Scientist: The target is a bacterial DUF7710 domain-containing protein: MSRADNRVWVFQGSGSRNVSACFSGKENAERWIRQHALSGLLTAYPIDQPVYDWAVQSQIIRPTKDEQQTAQFIQNFSSAHLEHYHYEAGKEA

The starting minibinder is: MTRKELGNYLDYTLRTPQFEGEEFKELKRLVKEYLAAGDDVKKKRRIARKIKKEIEKLQKETENSKEPDDDKEFILFGLQEMLDFVNIVLNQ

Predicted starting complex, target first:
Amino acid sequence: MSRADNRVWVFQGSGSRNVSACFSGKENAERWIRQHALSGLLTAYPIDQPVYDWAVQSQIIRPTKDEQQTAQFIQNFSSAHLEHYHYEAGKEA
Amino acid sequence: MTRKELGNYLDYTLRTPQFEGEEFKELKRLVKEYLAAGDDVKKKRRIARKIKKEIEKLQKETENSKEPDDDKEFILFGLQEMLDFVNIVLNQ
Repeated sequence: MSRADNRVWVFQGSGSRNVSACFSGKENAERWIRQHALSGLLTAYPIDQPVYDWAVQSQIIRPTKDEQQTAQFIQNFSSAHLEHYHYEAGKEA
Repeated sequence: MTRKELGNYLDYTLRTPQFEGEEFKELKRLVKEYLAAGDDVKKKRRIARKIKKEIEKLQKETENSKEPDDDKEFILFGLQEMLDFVNIVLNQ
């Protein structure tokens, strides 16, 4: 996988707490979403860089508080700064 | 940050598990209303001010809650991130 493609595109359908698909590229994900008229959230995750670590490196969070460094905080962390797109019935909303 | 991006960013954040509680229903309703306003700039700005006030209310309530400190911090981080997005748009 090239360094420019060092991300995975993850789809989570509307109303689901579970991921239902992962794609190496946005175009394949959008084709699948359009094909089935799907609604949900498509998010790009850096491969081998957990979201918390990515956010610290990107200065989205500066974990100065002990509460920001607990296992609970780290394991559940996400951020809207991750590249993401919303779909309704197969179309970007 | 555009007004469309704001709606998507708020909706993204509110989908995380710490925002499943009933206390967040009004904030979620306001974000849906914001998204539904389409290209109506005056309406979106009005709703964004309501979103700001609701976030500030929830910050205070969360700070005063009896939840463990790390659970509070998880909620407070998300609330502050959303507030920062809203303030960027309101300052345009």

All structures and effects on the binding interface here are computed predictions, not measurements.

What is N8H predicted to do to binding?

Colleague: It enhances predicted binding. Binder Asn8 rests against target His86 and hydrogen-bonds to it through the backbone. His8 keeps only the packing, so the contacts don't explain the gain. N8H enters the parent sequence, the best so far, on which each new candidate is built.

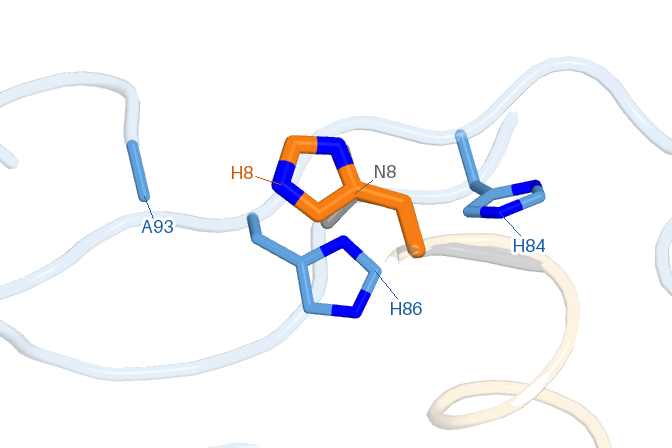
N8H near target His84, His86 and Ala93, with the old side chain gray, the new one orange and target residues blue. Dashes in these pictures mark polar contacts in a single prediction; the text follows the consensus of the predictions, so the two can differ.

Scientist: Briefly, what is the computed consequence of H8T?

Colleague: A steep decline. His8 lies against target His86, whereas threonine yields no reliable bound arrangement. Its short, branched side chain may fit less well than histidine or asparagine. His8 stays.

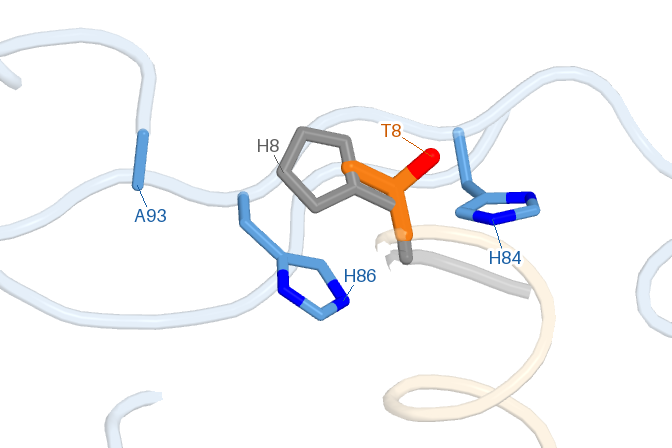
H8T near target His84, His86 and Ala93.

Scientist: In what direction, if any, would Y9K move predicted binding?

Colleague: Sharply upward. Binder Tyr9 contacts target Ala80 and His84. Lys9 gives up His84 but adds a hydrogen bond to the Ala80 backbone, plausibly because its flexible chain brings an amine to that loop's carbonyl. Binder His8 also gains a backbone bond to target His86, and binder Tyr12 switches its hydrogen bond from target Ser78 to Thr43. Y9K joins the parent sequence.

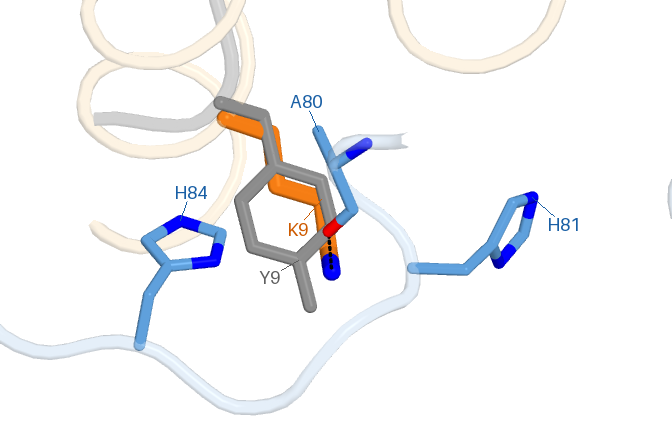
Y9K beside target Ala80, His81 and His84.

Scientist: Is K9L with F85H expected to gain affinity?

Colleague: No, predicted affinity drops greatly. In the parent sequence, Lys9 bonds to target Ala80, and Phe85 covers target Ala80 and His81. This candidate has no dependable placement on the target, and alone it cannot tell us which edit is responsible. Neither is kept.

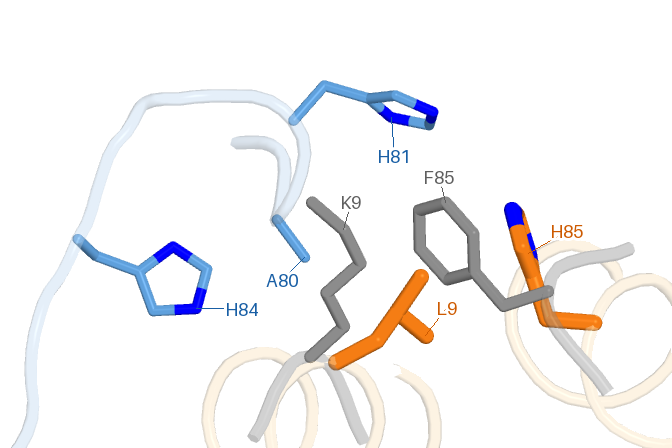
K9L and F85H with target Ala80, His81 and His84.

Scientist: Explain what Y12F does to binding.

Colleague: It leaves predicted binding about unchanged. Binder Phe12 loses tyrosine's hydrogen bond to target Thr43 and its contact with Leu41, but still meets Thr43, Ala80 and His84 and adds Ser79. The ring seems to matter more than the hydroxyl. The parent sequence keeps Tyr12.

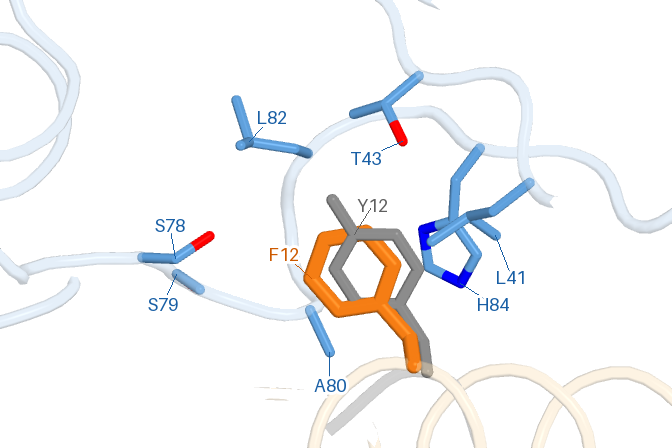
Y12F among target Leu41, Thr43, Ser79, Ala80 and His84.

Scientist: Sum up the modelled effect of T13L with F85L.

Colleague: Decline. Binder Thr13 only grazes target Ala80, while Leu13 settles against Ser79 and Ala80. Binder Leu85, however, hardly reaches target Ala80 and loses His81. Losing the ring may outweigh the new packing, though the edits aren't separated. Both are dropped.

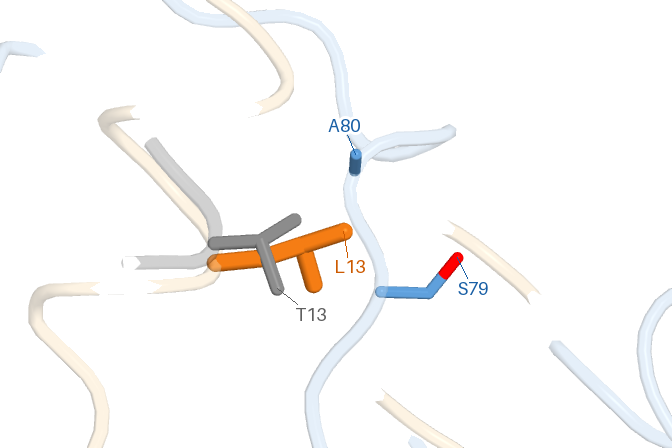
T13L beside target Ser79 and Ala80.

Scientist: Which way, if any, does Y12R shift computed binding?

Colleague: Far downward. Binder Arg12 still touches target Leu41 and His84 and hydrogen-bonds to Ser78 and the Ser79 backbone, but loses tyrosine's contacts with Thr43 and Ala80. Polar bonds apparently cannot replace a ring lying across these strand and loop residues. Tyr12 stays.

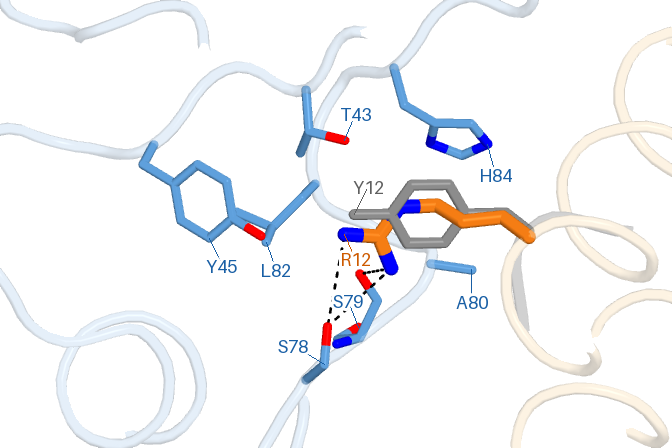
Y12R among target Thr43, Ser78, Ser79, Ala80 and His84.

Scientist: Is E81Q a gain-of-affinity edit?

Colleague: No, it reduces predicted affinity. Binder Glu81 hydrogen-bonds to target Ser79 and the Ala80 backbone and leans on His81. Gln81 merely brushes target Ile60, Ser79 and His81. A charged carboxylate probably accepts this loop's hydrogen bonds better than a neutral amide, and Glu81 is retained.

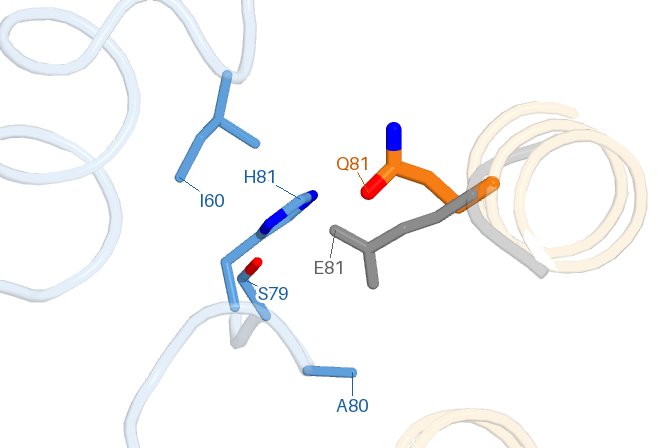
E81Q near target Ile60, Ser79, Ala80 and His81.

Scientist: What does K9L alone do to binding?

Colleague: It impairs predicted binding. Binder Leu9 still touches target Ala80 but cannot make lysine's hydrogen bond to its backbone, which suggests that bond is valuable. The setback is smaller than with F85H included, so that edit probably adds harm of its own. Lys9 stays.

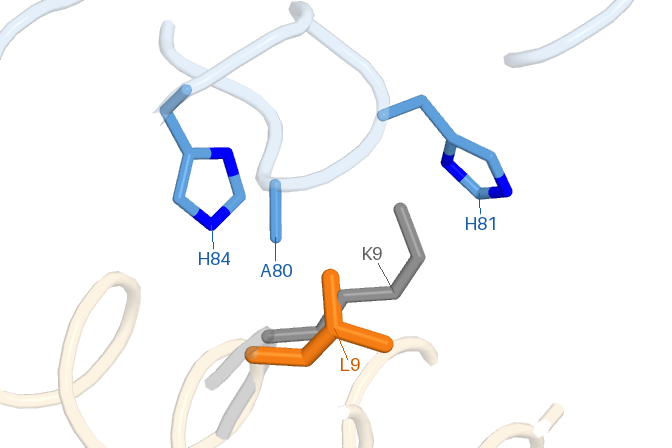
K9L beside target Ala80, His81 and His84.

Scientist: Describe the predicted consequence of F85A.

Colleague: A large decline. Binder Phe85 sits against target Ala80 and His81, whereas Ala85 makes no lasting contact. A methyl group is presumably too short to reach that loop. The parent sequence keeps Phe85.

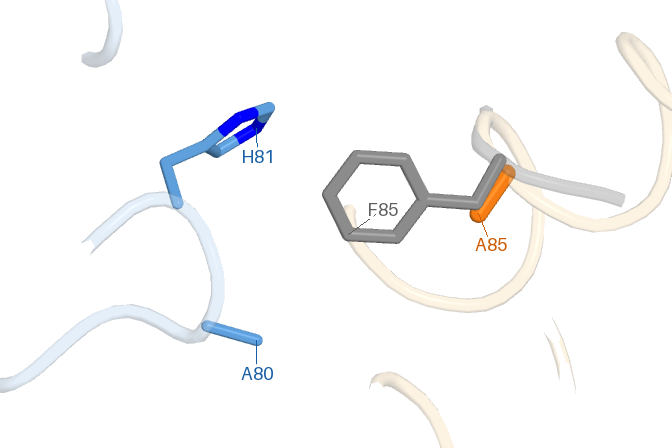
F85A with target Ala80 and His81.

Scientist: In what direction, if any, does F77I move modelled binding?

Colleague: Downward. The binder's Phe77 nestles against the target's Ile61, Phe73 and Phe77, and isoleucine reaches only Phe73. This hydrophobic patch seems to need the breadth of a ring, so the edit is left out.

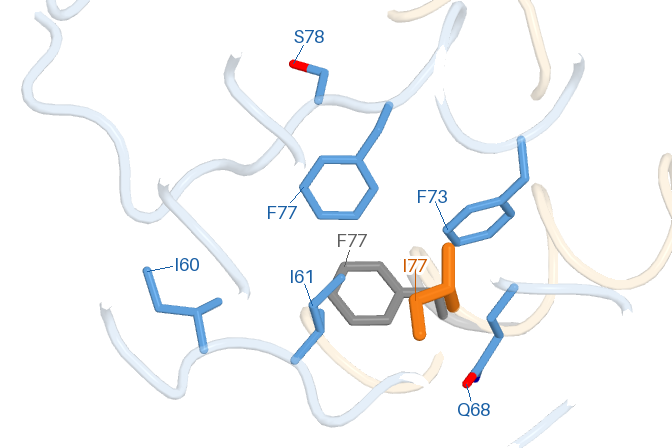
F77I among target Ile60, Ile61, Phe73 and Phe77.

Scientist: Does L35R with F74L raise affinity?

Colleague: Yes, predicted affinity improves greatly. Binder Leu35 has no stable target contact, while Arg35 lightly touches target His86 and Ala93. Binder Leu74 meets target Phe73 and Asn76, as phenylalanine does. New hydrogen bonds link binder His8 to the target Ala93 backbone and binder Asp70 to target Thr70. The binder may seat better overall, but neither edit can take sole credit. Both enter the parent sequence.

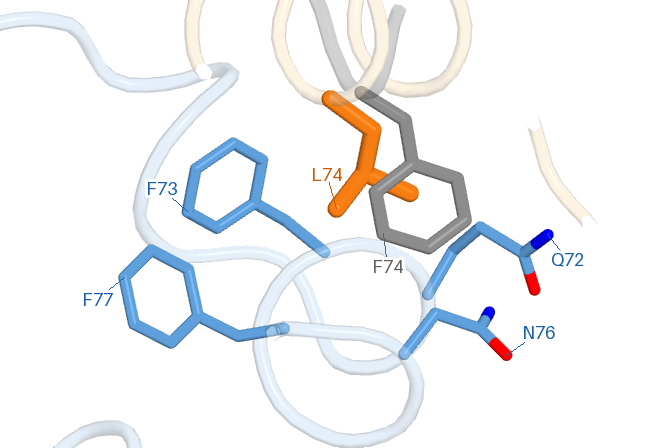
F74L near target Gln72, Phe73, Asn76 and Phe77.

Scientist: Explain what Y12E with L74V does to binding.

Colleague: It severely impairs predicted binding. Binder Glu12 loses tyrosine's contact with target Thr43, though it hydrogen-bonds to His84. Binder Val74 retains leucine's partners, target Phe73 and Asn76. Placing a charge beside target Leu41 and Ala80 may be costly, but this pair doesn't isolate that. Neither edit is kept.

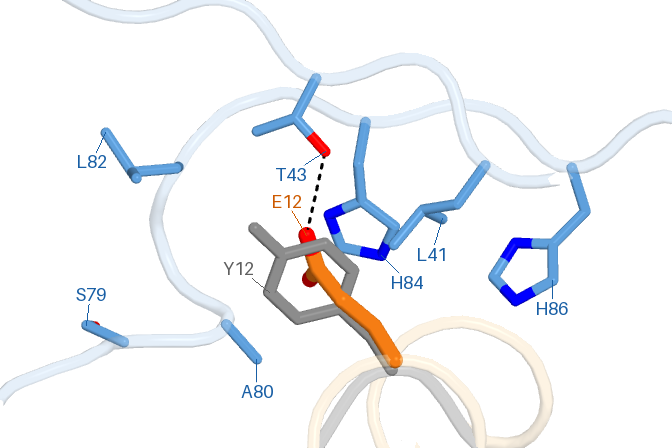
Y12E among target Leu41, Thr43, Ala80 and His84.

Scientist: What is the computed effect of I47E?

Colleague: Negligible. Neither isoleucine nor glutamate at this position in the binder's third helix holds a contact with the target, which probably explains it. The parent sequence stands.

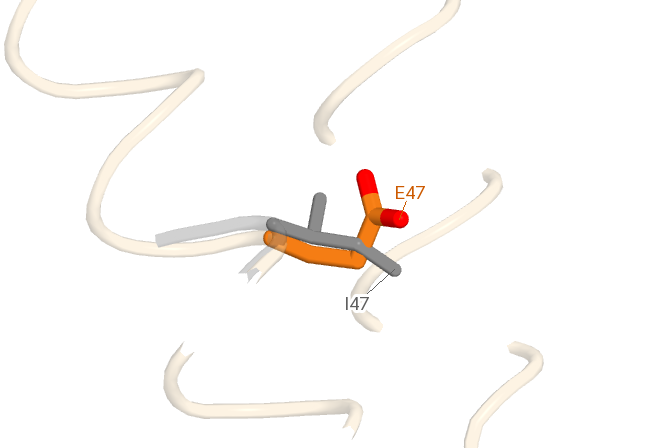
I47E, with no target residue close enough to draw.

Scientist: Which way, if any, does Y12F move binding in the current parent sequence?

Colleague: Predicted binding essentially stays put. Binder Phe12 keeps the packing against target Leu41, Thr43, Ala80 and His84 and adds Ser79. The hydrogen bond to Thr43 again looks dispensable, though Tyr12 remains.

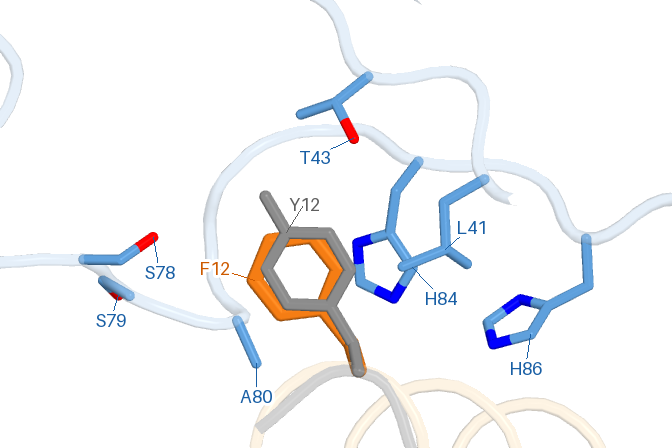
Y12F with target Leu41, Thr43, Ser79, Ala80 and His84.

Scientist: Is T16L a gain-of-affinity edit?

Colleague: No, predicted affinity is about unchanged. Thr16, in a binder loop, skims target Ser78, and Leu16 makes fuller contact. Meanwhile binder Glu81 loses its packing against target His81, so small changes may cancel. Thr16 stays.

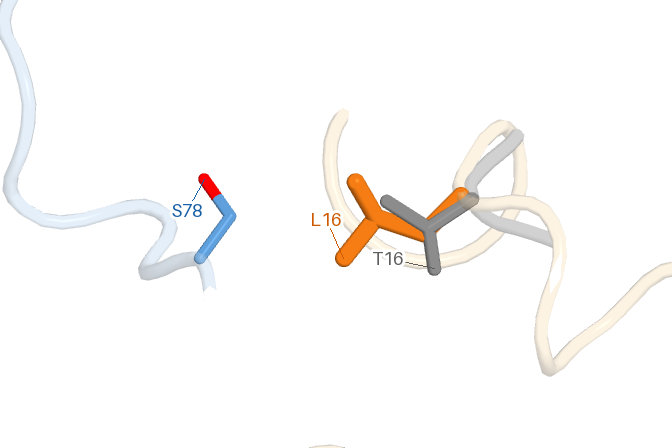
T16L beside target Ser78.

Scientist: What does L74V alone do to binding?

Colleague: It leaves modelled binding much the same. Binder Val74, like leucine, contacts target Phe73 and Asn76, so a smaller hydrophobic group appears sufficient. That points to Y12E as the main liability in the earlier pair. Leu74 is retained.

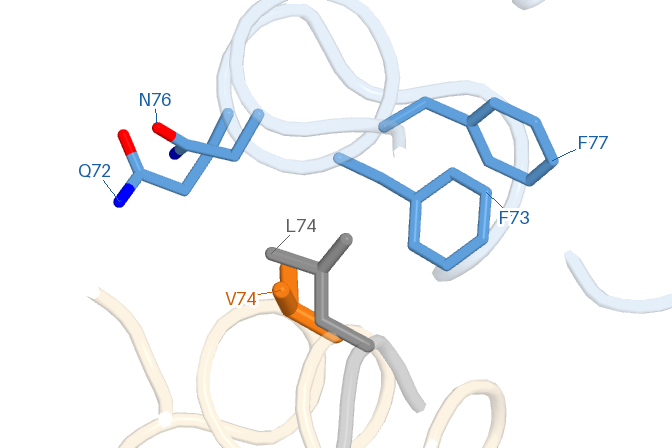
L74V near target Gln72, Phe73, Asn76 and Phe77.

Scientist: Briefly describe the predicted consequence of D11T.

Colleague: Essentially none. Binder Thr11 keeps aspartate's packing against target His86 but loses the hydrogen bond. Binder Arg15 gains a bond to the target Gln12 backbone, which may compensate. Asp11 stays.

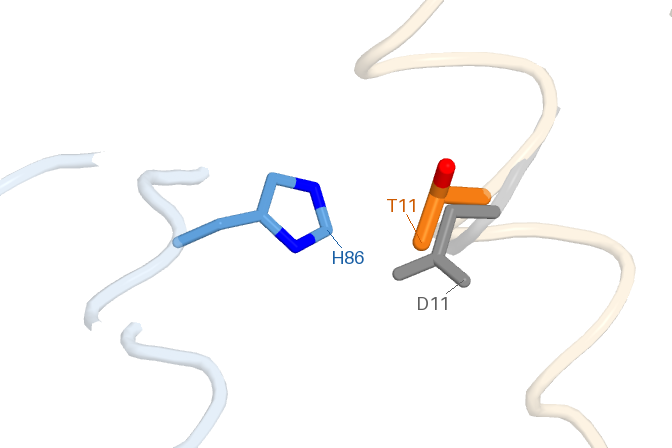
D11T beside target His86.

Scientist: Which candidate is best overall?

Colleague: The one carrying N8H, Y9K, L35R and F74L. Its interface is confidently modelled, and its predicted binding is far better than the starting design's: MTRKELGHKLDYTLRTPQFEGEEFKELKRLVKEYRAAGDDVKKKRRIARKIKKEIEKLQKETENSKEPDDDKELILFGLQEMLDFVNIVLNQ

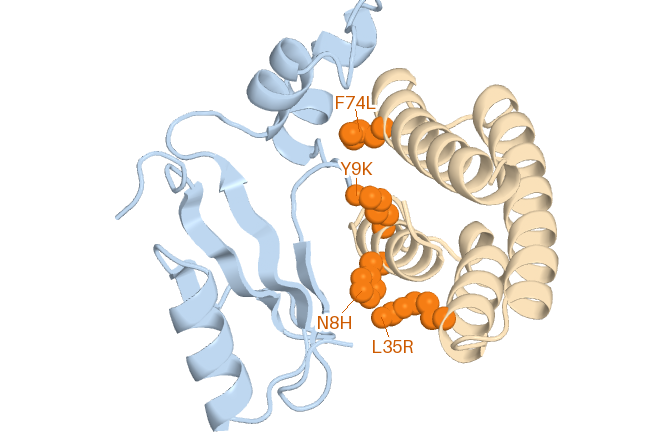
The final complex, with the target pale blue, the binder pale orange and side chains that differ from the start as orange spheres.

Scientist: What does this target want from a binder?

Colleague: The predictions favor aromatic packing and well-placed hydrogen bonds from the binder's first and fourth helices. That means tyrosine or phenylalanine at binder position 12, across target Leu41, Thr43, Ala80 and His84, with phenylalanine at 77 on the hydrophobic patch and at 85 against target Ala80 and His81. Binder Lys9 and Glu81 supply hydrogen bonds to the target loop around Ala80, and histidine at 8 suits target His86. Arg35 and Leu74 are favored as a pair in the binder, with valine serving about equally at 74.

Binder positions 11, 16 and 47 tolerate the edits tried. The predictions argue against arginine or, probably, glutamate at 12, smaller aliphatic side chains at 77 or 85, threonine at 8, tyrosine or leucine at 9, and glutamine at 81.